# Side-chain requirements of a minibinder against Streptococcus PduH

The target is the PduH protein of Streptococcus, or possibly one domain of it: MELAYTRKPTIRLIATDNAPADKVAQIGYGIEEEGIPFSLVSPDELSDPVSLAHVAATQSQLLVGIACDGRDAVLHYRNLPLEKFIYRIKDYSAIPDHVLRLFGSNAARLVKGVPFKKSDLLETSF

The starting design is a 90-residue minibinder: QRKKMSKEEREEFRKEMLEFFEEMGDGADEFAELFEKEFEEDEGDEGSLNVLALFIIQFLESKGKTKLVPMLKRILEKFPDFFAKFFSFQ

The predicted pose of the binder on its target:
Amino acid sequence: MELAYTRKPTIRLIATDNAPADKVAQIGYGIEEEGIPFSLVSPDELSDPVSLAHVAATQSQLLVGIACDGRDAVLHYRNLPLEKFIYRIKDYSAIPDHVLRLFGSNAARLVKGVPFKKSDLLETSF
Amino acid sequence: QRKKMSKEEREEFRKEMLEFFEEMGDGADEFAELFEKEFEEDEGDEGSLNVLALFIIQFLESKGKTKLVPMLKRILEKFPDFFAKFFSFQ
Repeated sequence: MELAYTRKPTIRLIATDNAPADKVAQIGYGIEEEGIPFSLVSPDELSDPVSLAHVAATQSQLLVGIACDGRDAVLHYRNLPLEKFIYRIKDYSAIPDHVLRLFGSNAARLVKGVPFKKSDLLETSF
Repeated sequence: QRKKMSKEEREEFRKEMLEFFEEMGDGADEFAELFEKEFEEDEGDEGSLNVLALFIIQFLESKGKTKLVPMLKRILEKFPDFFAKFFSFQ
């Protein structure tokens, strides 16, 4: 339960009901390994994962959002245009756990303003 | 914690980045537009400028323009109070 007069800044992670919980957890471990807190919530409205990730970023006091649906994981930043997501992993349930942790680590690194860890499995919109 | 560049730092940084975009080629117009929007909003937000720098580097590497990355890093090194974190994780 969040206190009414203080709100802990977190990366916002929106996960749909059909997101594989064990894979979402791996992304969360990656964020925690970097020392940045995150909050996990359900979406208010269903949408495509890029739009959901941007919504998550707008809800985050740290300006960083992640959306996980049943198929895709997307990392976004509040001040980017909607279509300019940072990273996407399609079919992330089939991706090795260490790559999912790397994806989560990059969300935290975005908060810190430090260089991303690289992987060919992360799609970019740039 | 937010940090602000001085007026003189902002103008120098803007000049250096605009010159960099002239060297960049593909993608320069899009990144210059994003840069100008962040810069004109007078945010002084280190986080937003760091995010943009990360995106430019990612783009340059994806296009095989890795020689331009040191040029960008050299600009960022002139403003260490705002970009020091960028180099501490190397």

The site on PduH combines hydrophobic and aromatic residues, including Tyr77, Leu80, Ile86, Val114 and Phe126, with the polar Asn79, Lys84 and Lys118. The binder meets it mainly through helices 2 and 3. All structures and changes in binding described here come from computation, not experiment. Each variant is made from, and compared with, the best design so far, called the template.

## The interface helices and the C-terminal loop

S62N alters a helix 3 serine that has no steady contact with the target. The mutation is predicted to be neutral, and the starting design remains the template. The variant cannot be placed reliably on PduH, so the contacts of Asn62 are unknown.

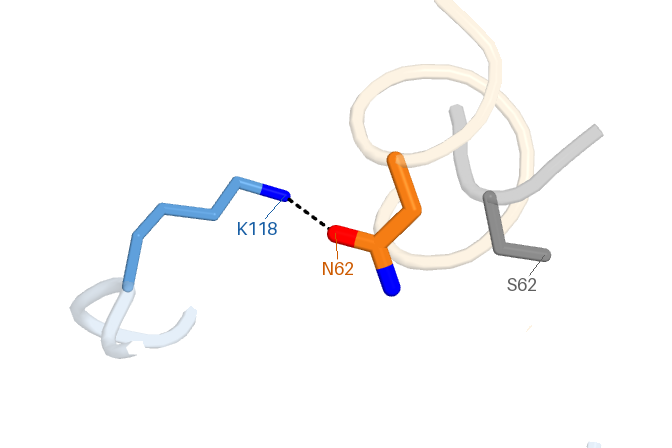
S62N near target Lys118, with the old side chain in gray, the new one in orange and the target in blue. Only one of the repeated predictions is pictured each time, with dashes for its possible hydrogen bonds; the text counts only contacts that most of the models share.

On helix 2, L34Y replaces a leucine that rests against target Pro81. Computed binding goes down. The modelled complex is uncertain, and it is only a conjecture that tyrosine is too bulky here.

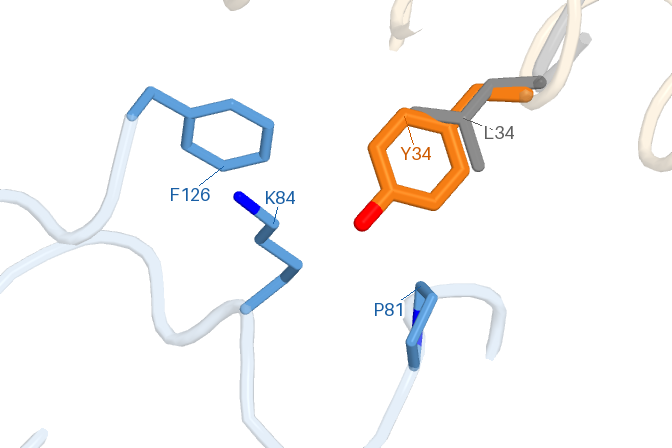
L34Y with target Pro81, Lys84 and Phe126.

F89V shrinks a residue of the binder's C-terminal loop that lies against target Val114. The variant ranks about level with the template. Its geometry is unresolved, but the ring appears dispensable in this background.

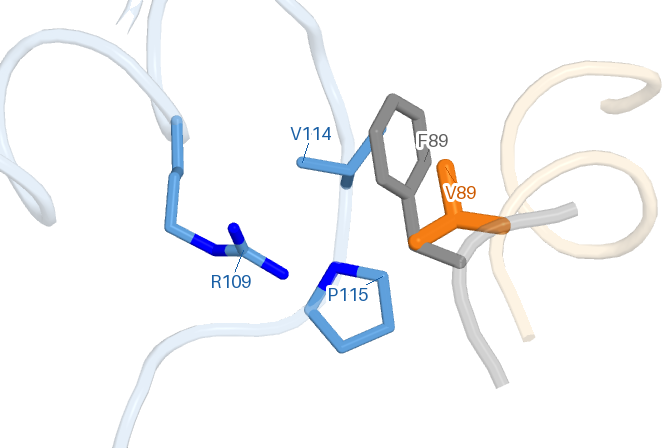
F89V with target Arg109, Val114 and Pro115.

S48G removes the side chain of a helix 3 serine that hydrogen-bonds to target Tyr77 and Asn79. Computed binding hardly moves. No dependable structure emerges, although the result suggests that these bonds contribute little.

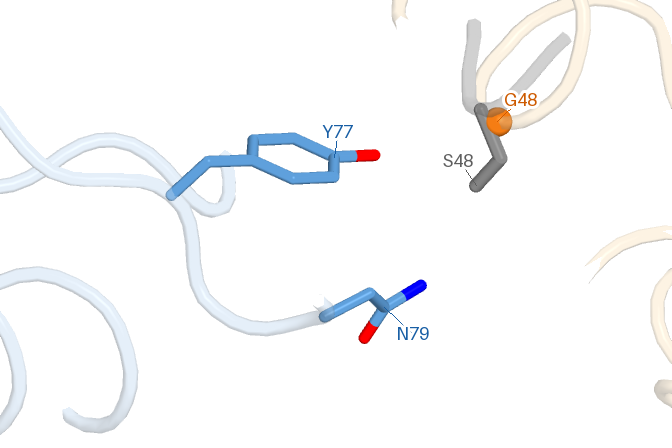
S48G beside target Tyr77 and Asn79.

E61A truncates the helix 3 glutamate that forms a salt bridge with target Lys118. This variant is predicted to bind worse. Alanine is plausibly too short to engage the lysine, but the complex is too uncertain to confirm this.

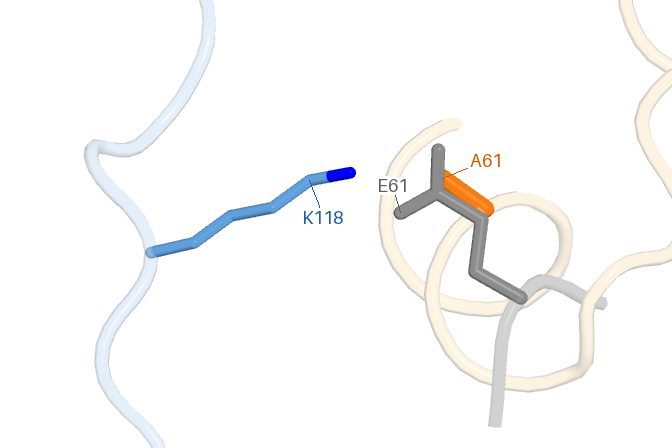
E61A beside target Lys118.

N50Q lengthens a helix 3 amide side chain that only grazes target Gly113. The predicted effect is neutral, and Asn50 stays. Without a trustworthy placement, the glutamine's contacts cannot be described.

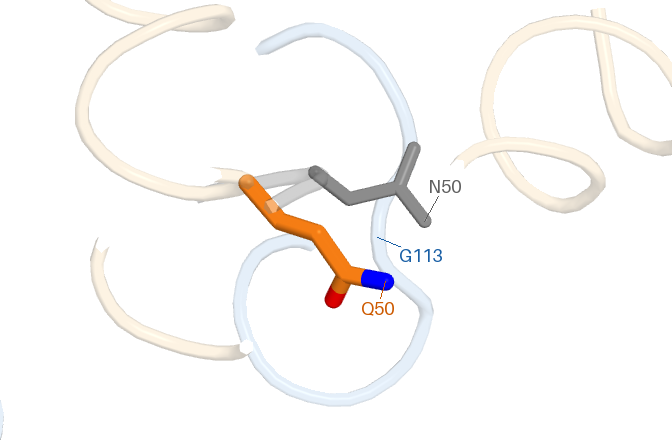
N50Q near target Gly113.

## Helix 3 against target Tyr77 and Leu80

V51A trims a binder valine that packs against target Tyr77 and Leu110. The variant ranks about the same as the template and is not retained. Ala51 still reaches Tyr77 but loses Leu110, which implies that the latter contact matters little here.

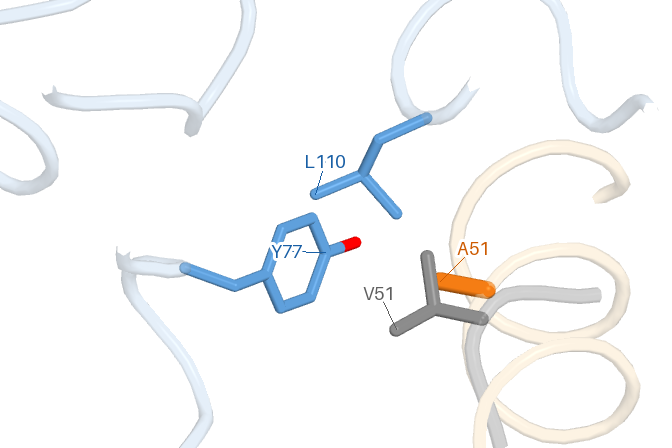
V51A with target Tyr77 and Leu110.

S48F puts an aromatic ring in place of the serine bonded to target Tyr77 and Asn79. The mutation is predicted to be beneficial, and this variant becomes the template. Phe48 lies against both residues and also reaches target Leu80. Elsewhere, binder Leu34 gains contact with target Phe126, while binder Phe55 loses target Phe116. Since glycine does as well as serine, covering this patch with a large nonpolar group is probably worth more than hydrogen bonds that must compete with water.

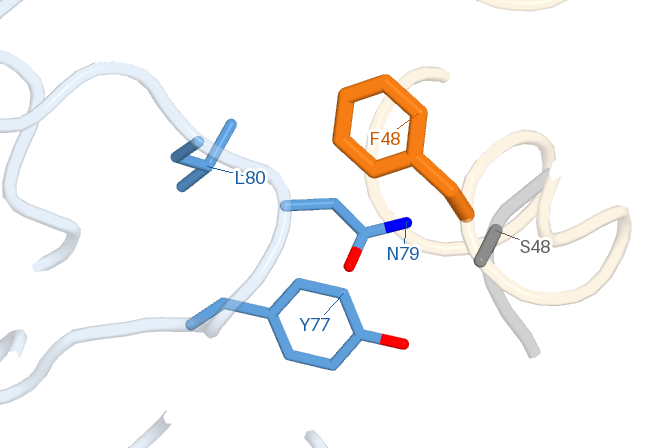
S48F with target Tyr77, Asn79 and Leu80.

F55L substitutes a smaller, branched side chain for the ring that contacts target Leu80, Ile86 and Phe126. Computed binding goes up sharply, and the template becomes S48F/F55L. Leu55 keeps the same partners, while binder Asn50 gains a hydrogen bond to the backbone of target Gly113 and binder Gln58 loses its bond to target Tyr87. These contacts alone do not explain so large a gain. Leucine may fit the hydrophobic surface more comfortably and let the helix settle.

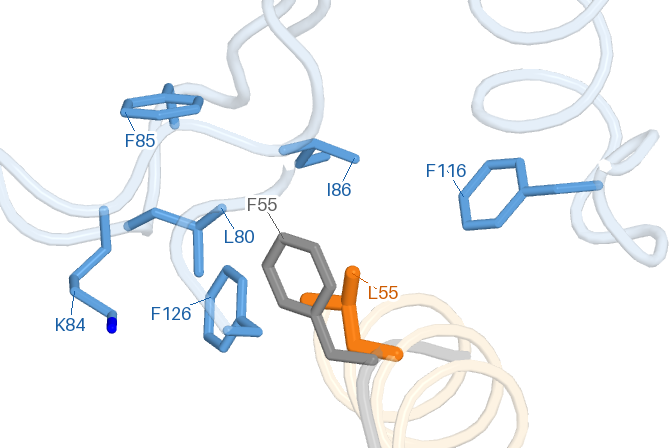
F55L among target Leu80, Ile86, Phe116 and Phe126.

## Helix 2 and the interface margins

L34T introduces a short polar residue where leucine now touches target Pro81 and Phe126. The variant is a far poorer predicted binder. Thr34 only brushes target Asn79, Leu80 and Pro81; binder Phe48 also loses Leu80, and binder Asn50 its bond to target Gly113. Threonine offers less nonpolar surface and is less suited to helices. Together with the tyrosine result, this suggests a need for a medium-sized hydrophobic side chain.

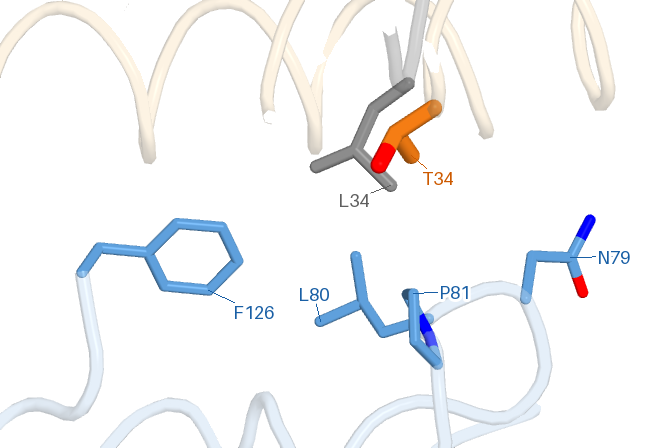
L34T with target Asn79, Leu80, Pro81 and Phe126.

Q90R adds a positive charge at the binder's last residue, which has no stable partner on PduH. Computed binding is essentially unchanged, and the template stands. Arg90 finds no partner either, a likely reason for the indifference. The bond from binder Asn50 to target Gly113 disappears without evident cost.

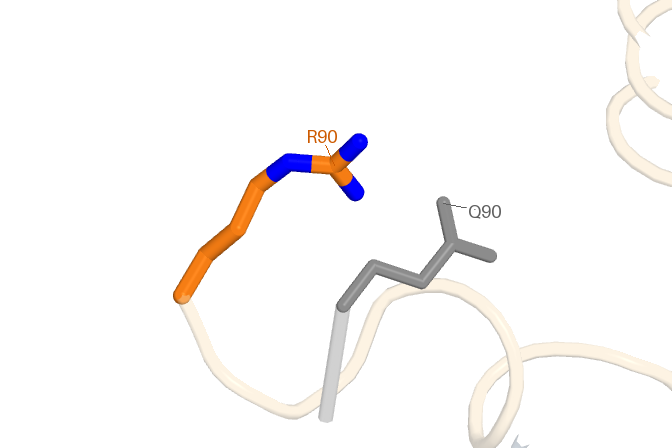
Q90R, with the old binder laid onto the new pose and no target residue near enough to draw.

E30Y replaces a helix 2 glutamate that both lies against target Lys84 and forms a salt bridge with it. The mutation is predicted to be deleterious. Tyr30 contacts Lys84 and target Phe126, but the charge pair is gone, as is the bond from binder Asn50 to target Gly113. The added packing apparently fails to compensate.

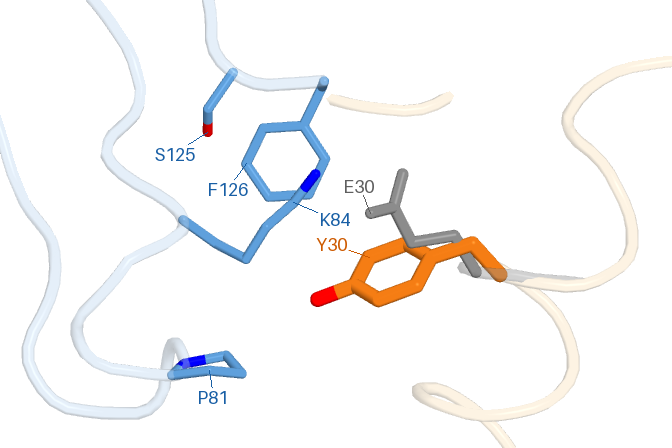
E30Y with target Pro81, Lys84, Ser125 and Phe126.

E61Y makes the same exchange at the helix 3 glutamate paired with target Lys118. The variant ranks alongside the template, which keeps Glu61. Tyr61 rests against the lysine, and hydrogen bonds form from binder Gln58 to target Tyr87 and from binder Lys85 to the backbone of target Lys112. Binder Leu34 loses target Phe126. Given the earlier alanine result, position 61 may need a side chain long enough to reach Lys118, whether through charge or packing.

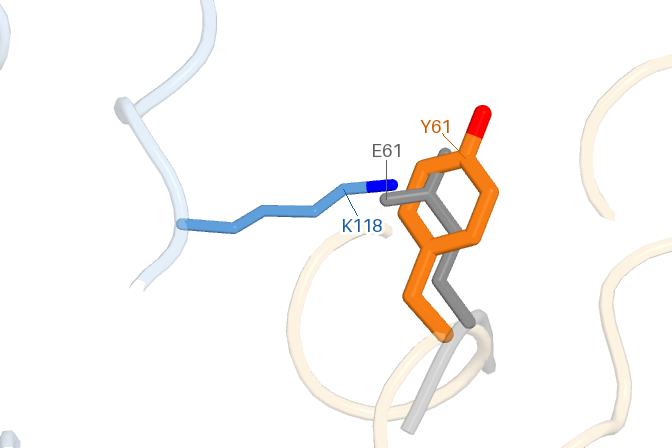
E61Y beside target Lys118.

## The surface around target Asn79 and Leu80

F48Q exchanges the ring covering target Tyr77, Asn79 and Leu80 for a flexible amide. The variant ranks lower. Gln48 retains only Asn79, which supports the inference that broad nonpolar coverage is the advantage of phenylalanine.

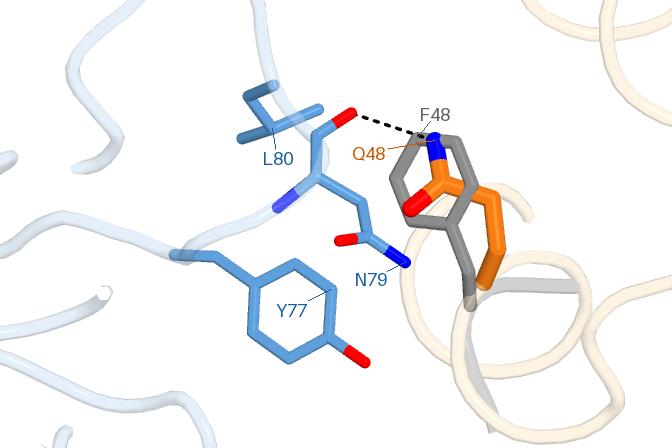
F48Q with target Tyr77, Asn79 and Leu80.

L55E places a carboxylate where leucine meets target Leu80, Ile86 and Phe126. This variant is predicted to bind much worse. No reliable complex is obtained, but the likely cause is the cost of stripping water from a charge among nonpolar side chains.

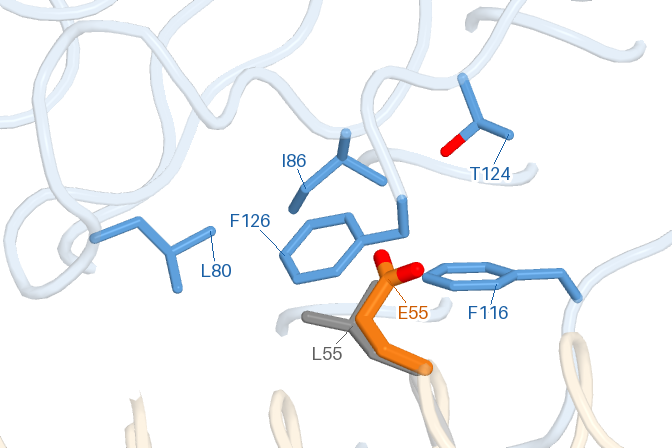
L55E among target Leu80, Ile86, Phe116, Thr124 and Phe126.

E38R reverses the charge of a helix 2 residue that, in this template, only skims target Asn79. The mutation is predicted to be neutral and is not carried forward. Arg38 packs against Asn79 and hydrogen-bonds to it, while binder Phe48 loses target Tyr77 and Leu80. The gain and the loss may cancel.

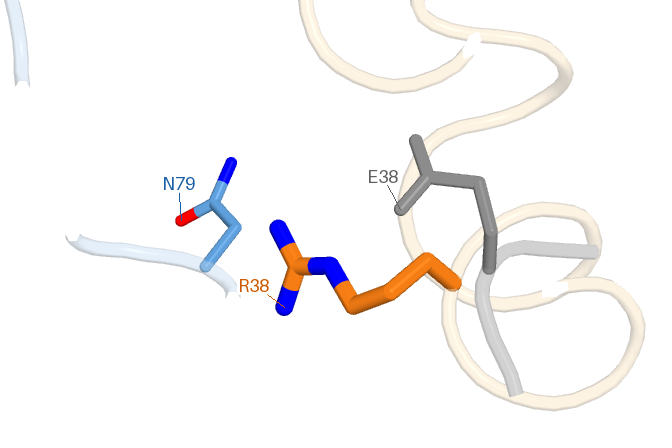
E38R beside target Asn79.

## The target loop at Gly113

F86Y adds a hydroxyl to a helix 5 ring in marginal contact with target Gly113. Computed binding stays level, leaving the template unchanged. Tyr86 is just as loosely engaged, so the hydroxyl seems to add nothing, and binder Asn50 loses its bond to Gly113.

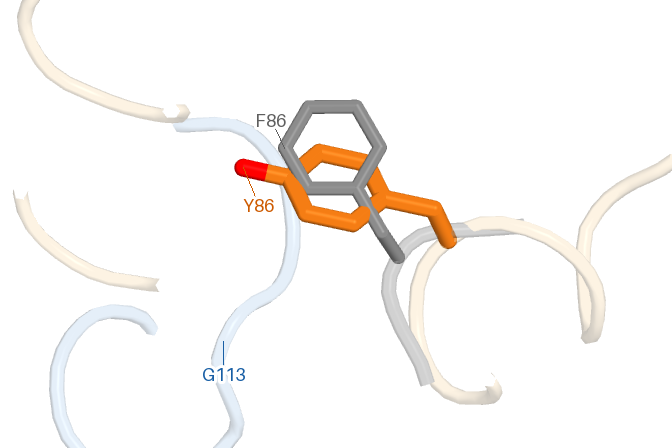
F86Y near target Gly113.

N50Q, now made in S48F/F55L, lengthens an asparagine that hydrogen-bonds to the backbone of target Gly113. The variant is a better predicted binder and becomes the template. Gln50 makes only glancing contact with Gly113, but binder Asp45 gains a hydrogen bond to target Tyr77 and binder Phe86 settles against target Pro115. The benefit may therefore arise indirectly, through a shift in how the binder sits. Because the same mutation is neutral in the starting design, its effect appears to depend on the surrounding interface.

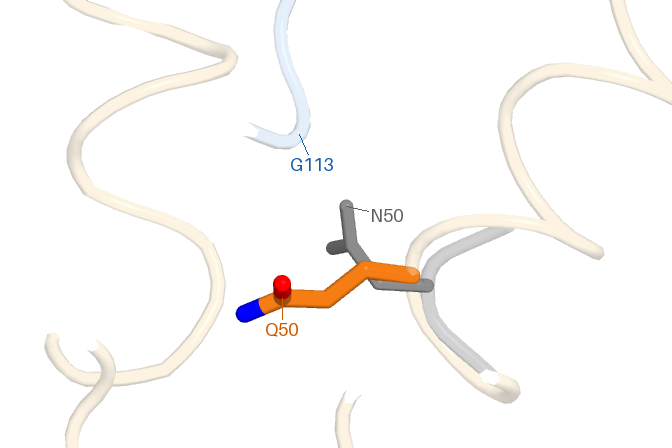
N50Q with target Gly113.

## The whole interface

The best design, S48F/F55L/N50Q, ranks far higher than the start and has a confidently predicted interface: QRKKMSKEEREEFRKEMLEFFEEMGDGADEFAELFEKEFEEDEGDEGFLQVLALLIIQFLESKGKTKLVPMLKRILEKFPDFFAKFFSFQ

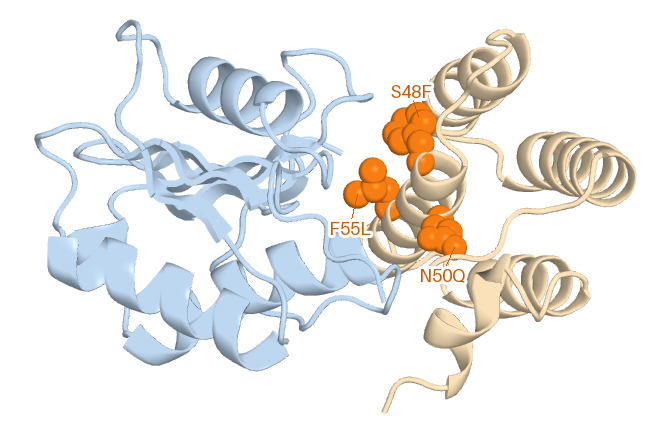
The final complex, with the target in pale blue, the binder in pale orange and the side chains that differ from the start as orange spheres.

The predictions favor a binder whose helix 3 presents well-fitted hydrophobic side chains to PduH. Position 48 does best with an aromatic ring spanning target Tyr77, Asn79 and Leu80, whereas position 55 prefers leucine to phenylalanine against target Leu80, Ile86 and Phe126. With these in place, glutamine is favored at position 50. On helix 2, the preferred residues are leucine at position 34, against target Pro81, and glutamate at position 30, paired with target Lys84. Position 61 can engage target Lys118 with either glutamate or tyrosine. Binder Phe31, Leu54, Gln58 and Phe59 also line the modelled interface, though their requirements are untested.

The predictions disfavor, above all, an acidic residue at position 55 and a small polar one at position 34. They also argue against tyrosine at position 30 or 34, alanine at position 61, and giving up the ring at position 48 for a polar side chain.